# Substitutions in a minibinder against Heyndrickxia acyl carrier protein

The target is the acyl carrier protein from Heyndrickxia.

Target sequence: MELMMMRETISKENIRERVRDIVLNDFDDDPSEIKDDTLFVDDLGADWIDLSELAVELSDEFDLDIEEDEINKLVSIEKATDYIYEKQRKCREHLAIKLPRILEMRKQNKARG

Starting binder sequence: SLLNDPGYTPEERKILREIQEAQSFFFNFLKYVKKNGDPGKLAELVDRVRGLMRAELKDLHRQLAEARAKR

All structures and binding changes described here are computational predictions, not experimental observations.

## M53T

The first candidate replaces Met53, on helix 2 of the binder, with threonine. The methionine only grazes the target's Ile49. The candidate ranks better than the starting design and becomes the baseline. Thr53 rests against Ile49, which suggests that a short, branched side chain fits beside this hydrophobic residue better than a long, flexible one.

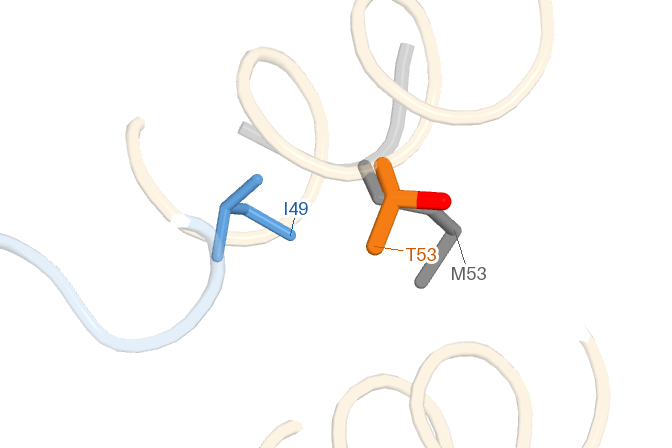
M53T beside the target's Ile49, with the old side chain in gray, the new one in orange and the target residue in blue. These views use one predicted model apiece and draw its polar contacts as dashes; the text goes by what most predictions agree on, which may be fewer bonds.

## E56R

Glu56, on binder helix 2, has no stable contact with the target and is changed to arginine. Predicted affinity is higher, and the substitution is carried forward. Arg56 forms no lasting contact either, so direct interactions do not explain the gain. Reversing the charge may improve long-range attraction to the acidic binding site.

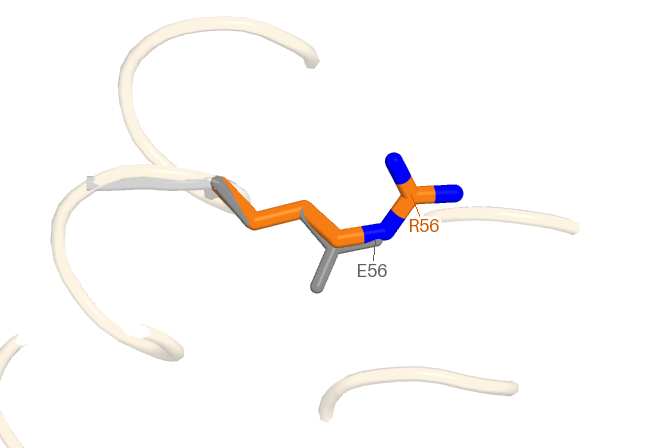
E56R, with no target residue near enough to be drawn.

## E18R

The same charge reversal is made at Glu18, a helix 1 residue that does not engage the target. The ranking is essentially unchanged, and the baseline stays. Arg18 also finds no partner, so added positive charge evidently does not help at every position.

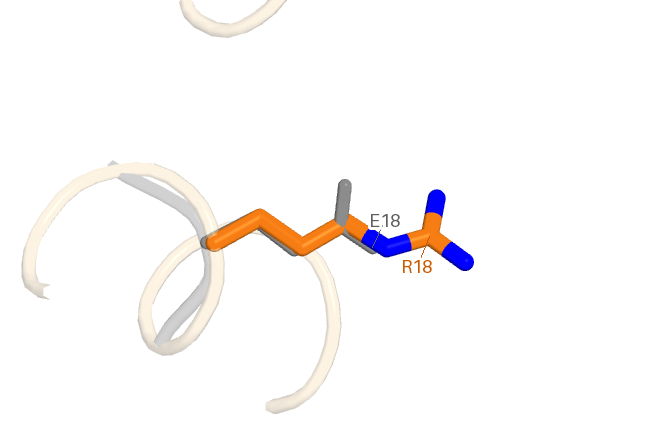
E18R, with no target residue in drawing range.

## K58R

Arginine replaces the binder's Lys58, which lies on helix 2 without a persistent target contact. This candidate ranks level with the baseline and is not kept. Arg58 preserves the charge and adds no interaction, which probably accounts for the result.

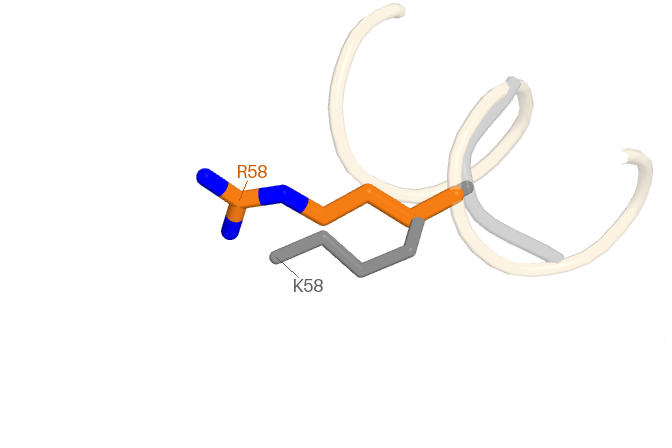
K58R, shown without target residues because none is close.

## K34R + R50M

On binder helix 1, Lys34 lies against the target's Val56 and Asp60. On helix 2, Arg50 lies against the target's Ile49 and Glu53 and forms a salt bridge with the latter. With arginine at position 34 and methionine at 50, predicted affinity is far lower, and the pair is discarded.

Arg34 keeps the Val56 contact and makes a salt bridge with Asp60. Met50 touches only Ile49, and the binder's Phe26 also loses contact with Glu53. Losing the hold on Glu53 is the likely cause, although this candidate does not separate the two substitutions.

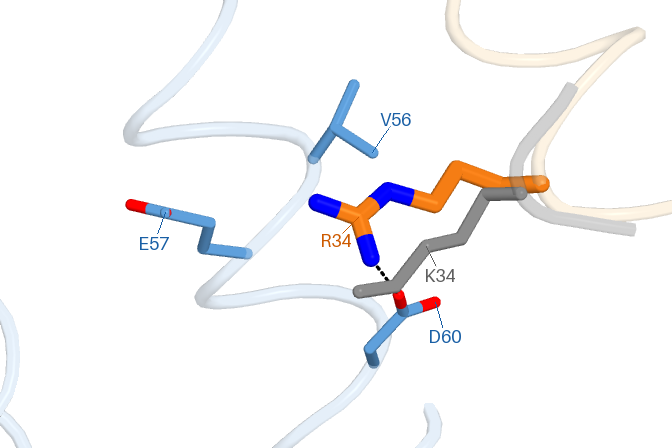
K34R with the target's Val56, Glu57 and Asp60.

## R50V

Here the binder's Arg50, the partner of target Ile49 and Glu53, changes alone to valine. The candidate ranks worse, so arginine stays. Val50 retains the Ile49 contact but cannot form the salt bridge. Elsewhere, binder Phe26 parts from target Glu53 and binder Leu57 from target Ile49. Hydrophobic contact alone appears insufficient at this position.

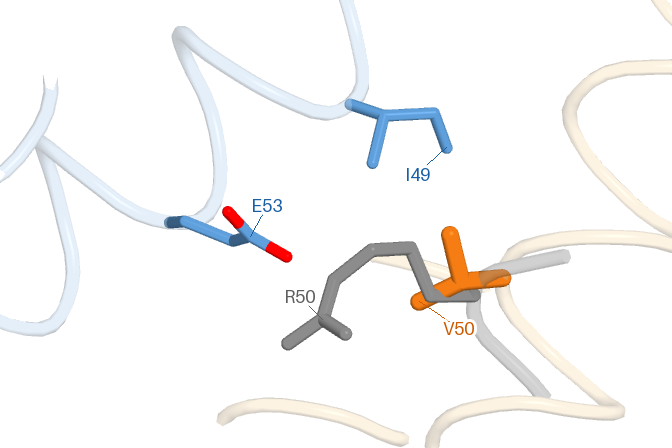
R50V with the target's Ile49 and Glu53.

## T53I + R54H

Two neighbors on binder helix 2 change, Thr53 to isoleucine and Arg54 to histidine. Both original residues touch the target's Ile49, and Arg54 also forms salt bridges with its Asp47 and Asp50. Predicted affinity is lower, and neither substitution is retained.

Ile53 makes only glancing contact with Ile49, while His54 stays against it but loses the salt bridges. Histidine is shorter than arginine and mostly uncharged at neutral pH, which plausibly explains the decline, though the larger residue at 53 may contribute.

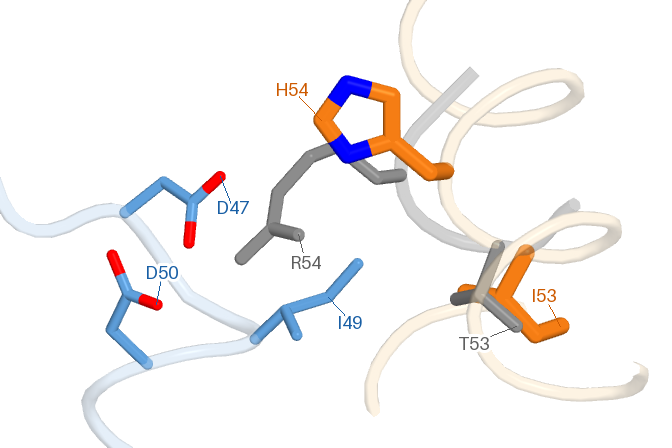
T53I + R54H with the target's Asp47, Ile49 and Asp50.

## R13K

Arg13, on binder helix 1, makes no sustained contact with the target and becomes lysine. The ranking holds about steady, leaving the baseline as it is. Lys13 carries the same charge and likewise stays out of the interface.

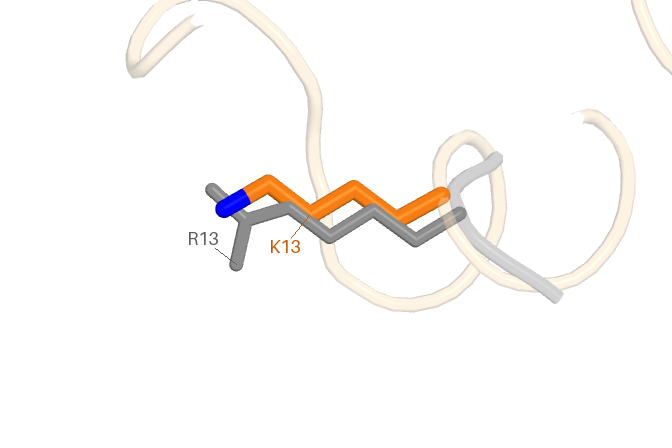
R13K, with no target residue close enough to show.

## S24R + R50Y

This candidate puts arginine at binder Ser24, which hydrogen bonds to the target's Glu68, and tyrosine at binder Arg50, which touches target Ile49 and pairs with Glu53. It ranks far worse and is dropped.

Arg24 forms a salt bridge with Glu68. Tyr50 still touches Ile49 and Glu53, but a hydrogen bond replaces the charge pair. The binder's Phe27 trades target Ser52 for Ala55 and Ile66, while its Phe26 loses Glu53 and its Leu57 loses Ile49. The result fits a need for positive charge at position 50, but a cost from Arg24 cannot be excluded.

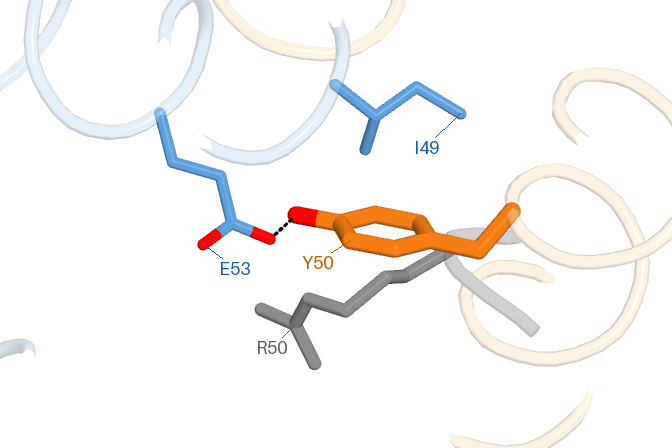
R50Y with the target's Ile49 and Glu53.

## S24Y

Tyrosine takes the place of Ser24, the helix 1 residue hydrogen bonded to the target's Glu68. Predicted affinity is about the same, and serine remains in the baseline. Tyr24 gives up the hydrogen bonding and leans on target Trp48 and Glu68, while binder Phe27 gains contact with target Ala55 and Ile66. The added packing may offset the lost polar interactions.

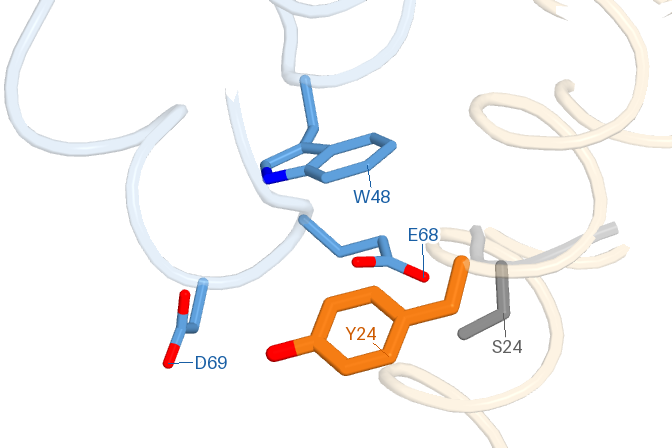
S24Y with the target's Trp48, Glu68 and Asp69.

## N4D + T53V

Asn4, in a binder loop with no regular target contact, becomes aspartate, and Thr53, which sits against target Ile49, becomes valine. The pair ranks on a par with the baseline and is not adopted. Asp4 remains unengaged, and Val53 keeps the Ile49 contact. Valine resembles threonine in size and branching, so shape probably matters more here than the hydroxyl group.

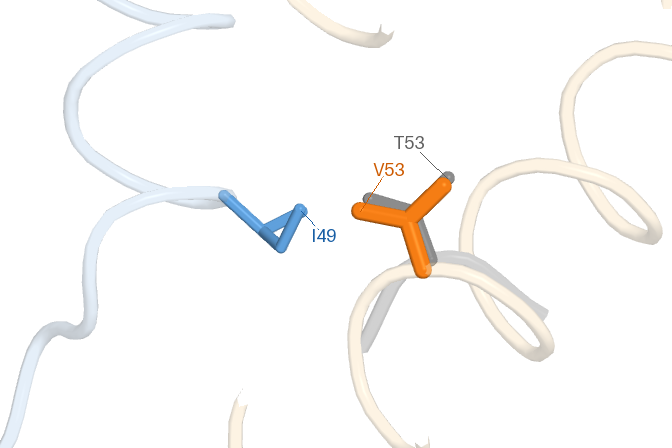
T53V with the target's Ile49.

## K34S

The binder's Lys34, which lies along target Val56 and Asp60, is shortened to serine. No appreciable change in predicted affinity follows, and lysine is kept. Ser34 loses the packing but hydrogen bonds to Asp60. That bond may compensate, or the position may simply contribute little.

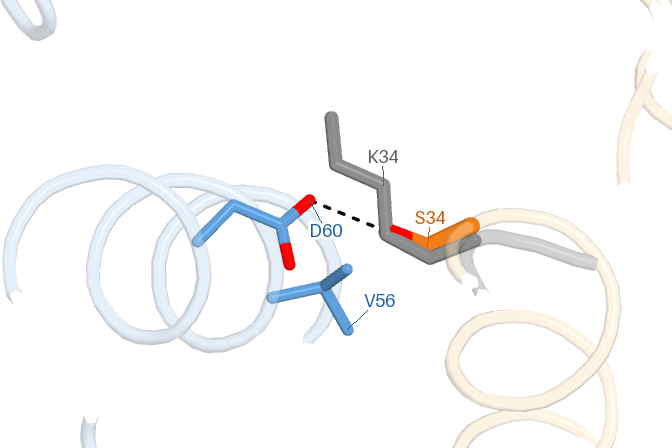
K34S with the target's Val56 and Asp60.

## F27T

Phe27, on binder helix 1, contacts the target's Trp48, Ser52, Val56, Glu67, Glu68 and Ile71 in the baseline. With threonine in its place, the candidate ranks worse and is set aside. Thr27 touches Trp48 and Glu68 and hydrogen bonds to the latter, but no longer reaches the rest. A small polar side chain seems unable to replace the ring's coverage of nonpolar residues such as Val56 and Ile71.

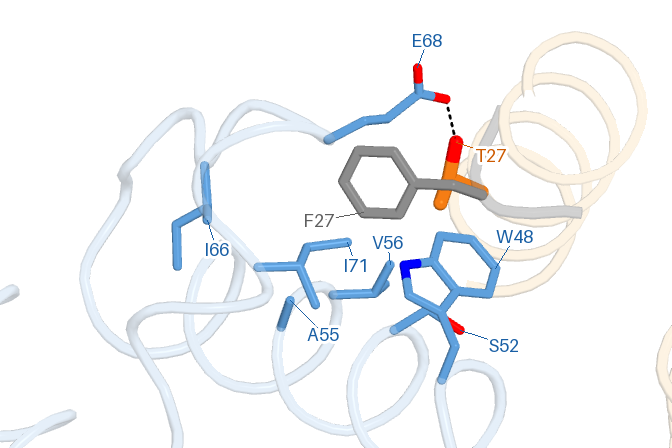
F27T with the target's Trp48, Ser52, Ala55, Val56, Ile66, Glu68 and Ile71.

## Q23L

Leucine replaces Gln23, a helix 1 residue that rests on the target's Trp48. Predicted affinity is far lower, so glutamine stays. Leu23 still touches Trp48, and the binder's Lys31 gains a salt bridge with target Asp65, so the contacts do not explain the loss. The polar amide or unbranched stem of glutamine may matter here.

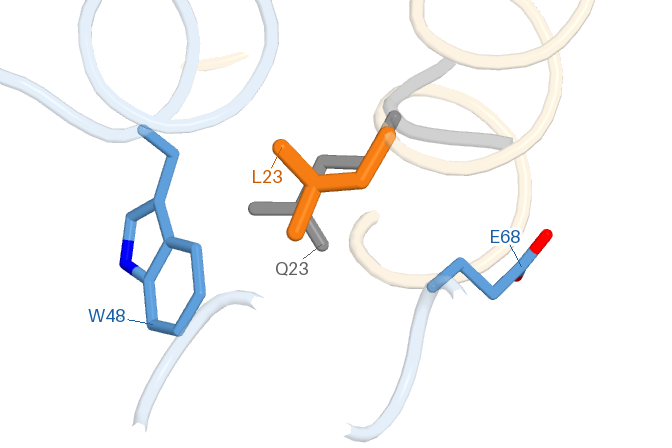
Q23L with the target's Trp48 and Glu68.

## F27L

The binder's Phe27, whose ring spans the target surface from Trp48 and Val56 to Glu68 and Ile71, is changed to leucine. The candidate ranks about even with the baseline, which is retained. Leu27 touches only Glu68 and Ile71, while binder Lys31 gains a salt bridge with target Asp65 and a hydrogen bond to the backbone of target Ile66. These additions, with the preserved hydrophobic contact to Ile71, may explain why leucine is tolerated where threonine is not.

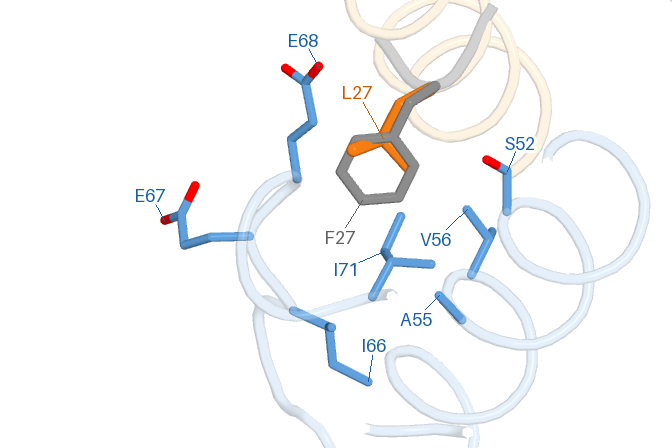
F27L with the target's Ser52, Ala55, Val56, Ile66, Glu67, Glu68 and Ile71.

## F27Y + P39A

Tyrosine replaces binder Phe27, which sits among target residues including Ser52, Val56 and Ile71, and alanine replaces Pro39, a helix 2 residue with no consistent target contact. This candidate ranks better, and both substitutions enter the baseline.

Tyr27 nestles against the target's Ser52, Ala55, Val56, Glu68 and Ile71 and hydrogen bonds to the backbone of Ile66. It thus keeps broad aromatic packing and adds a polar anchor. Ala39 does not engage the target but could stabilize its helix, since alanine generally suits helices better than proline. Neither substitution is tested alone, so the gain belongs to the pair.

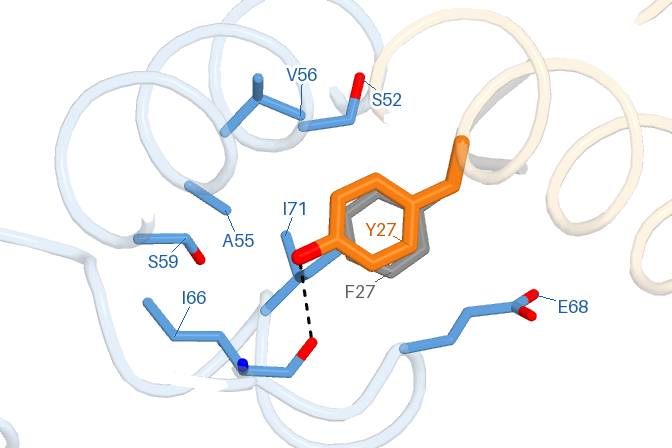
F27Y with the target's Ser52, Ala55, Val56, Ser59, Ile66, Glu68 and Ile71.

## N4D

The binder's loop residue Asn4, which has no steady partner on the target, now changes to aspartate by itself. Predicted affinity is essentially unaltered, and the substitution is not kept. Asp4 makes no stable contact, consistent with the neutral result of N4D + T53V.

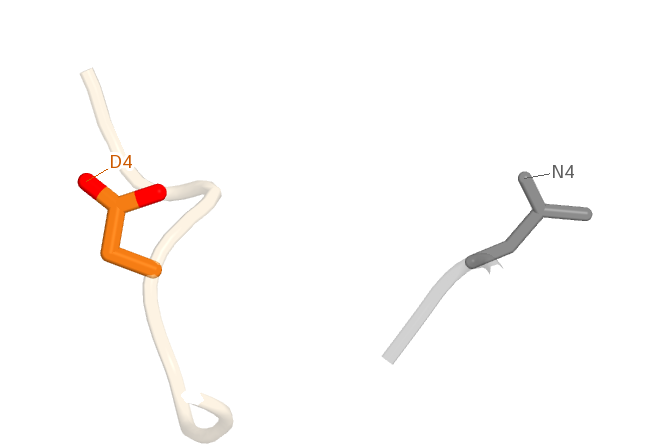
N4D, with the old binder laid onto the new pose and no target residue near enough to draw.

## Q63E

Gln63, on binder helix 2 and outside the contact surface, becomes glutamate. The candidate ranks about the same, and the baseline stands. Glu63 has no lasting target contact, and the added negative charge appears to be tolerated at this site.

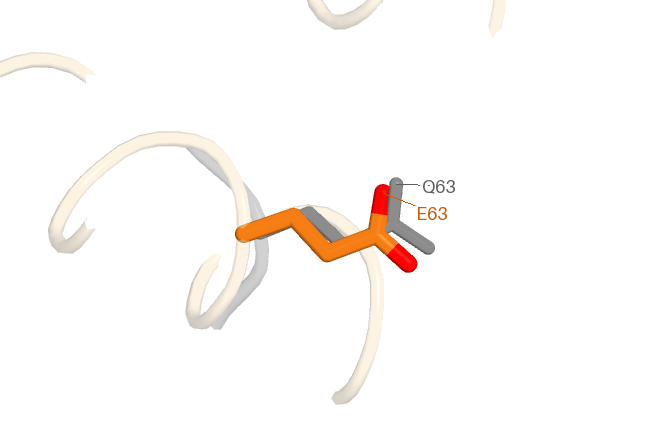
Q63E, with no target residue within drawing distance.

## M53T + E56R + F27Y + P39A

The best design overall carries these four substitutions and ranks far better than the starting design. Its interface is predicted with confidence.

Final binder sequence: SLLNDPGYTPEERKILREIQEAQSFFYNFLKYVKKNGDAGKLAELVDRVRGLTRARLKDLHRQLAEARAKR

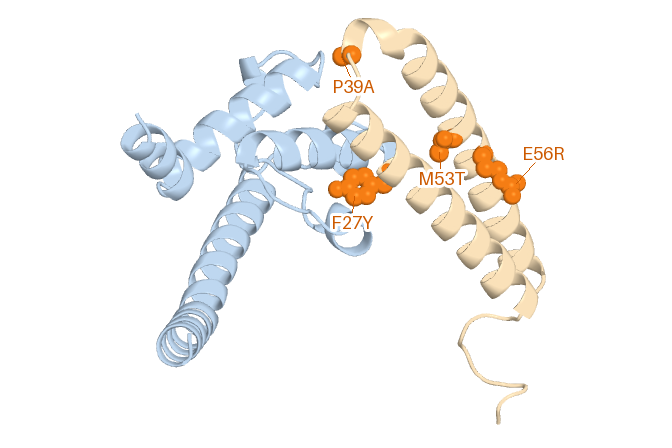
The final complex, with the target in pale blue, the binder in pale orange and the side chains that differ from the start as orange spheres.

The predictions favor a binder that covers the target's exposed hydrophobic residues and pairs with the acidic ones around them. On helix 2, this means long, positive side chains at positions 50 and 54, with Arg50 reaching target Glu53 and Arg54 reaching target Asp47 and Asp50. Both also flank target Ile49, together with binder Leu57 and a compact residue at 53, either threonine or apparently valine. Arginine at binder position 56 is favored despite lacking a steady contact.

On helix 1, the predictions favor a large, mostly hydrophobic residue at 27. Phenylalanine and leucine are comparable, and tyrosine, bonded to the backbone of target Ile66, ranks best in combination with Ala39. Binder Gln23 rests on target Trp48, while binder Phe26 and Leu30 together cover target Ile49, Ser52, Glu53 and Val56. Binder Ser24 and Lys34 engage target Glu68 and Asp60, respectively, but tolerate the single substitutions tested.

The changes to avoid, judged by predicted affinity, are removing the charge at 50, placing a small polar residue such as threonine at 27, and exchanging Gln23 for leucine. Replacing Arg54 is probably also costly, although it is tested only as part of a pair.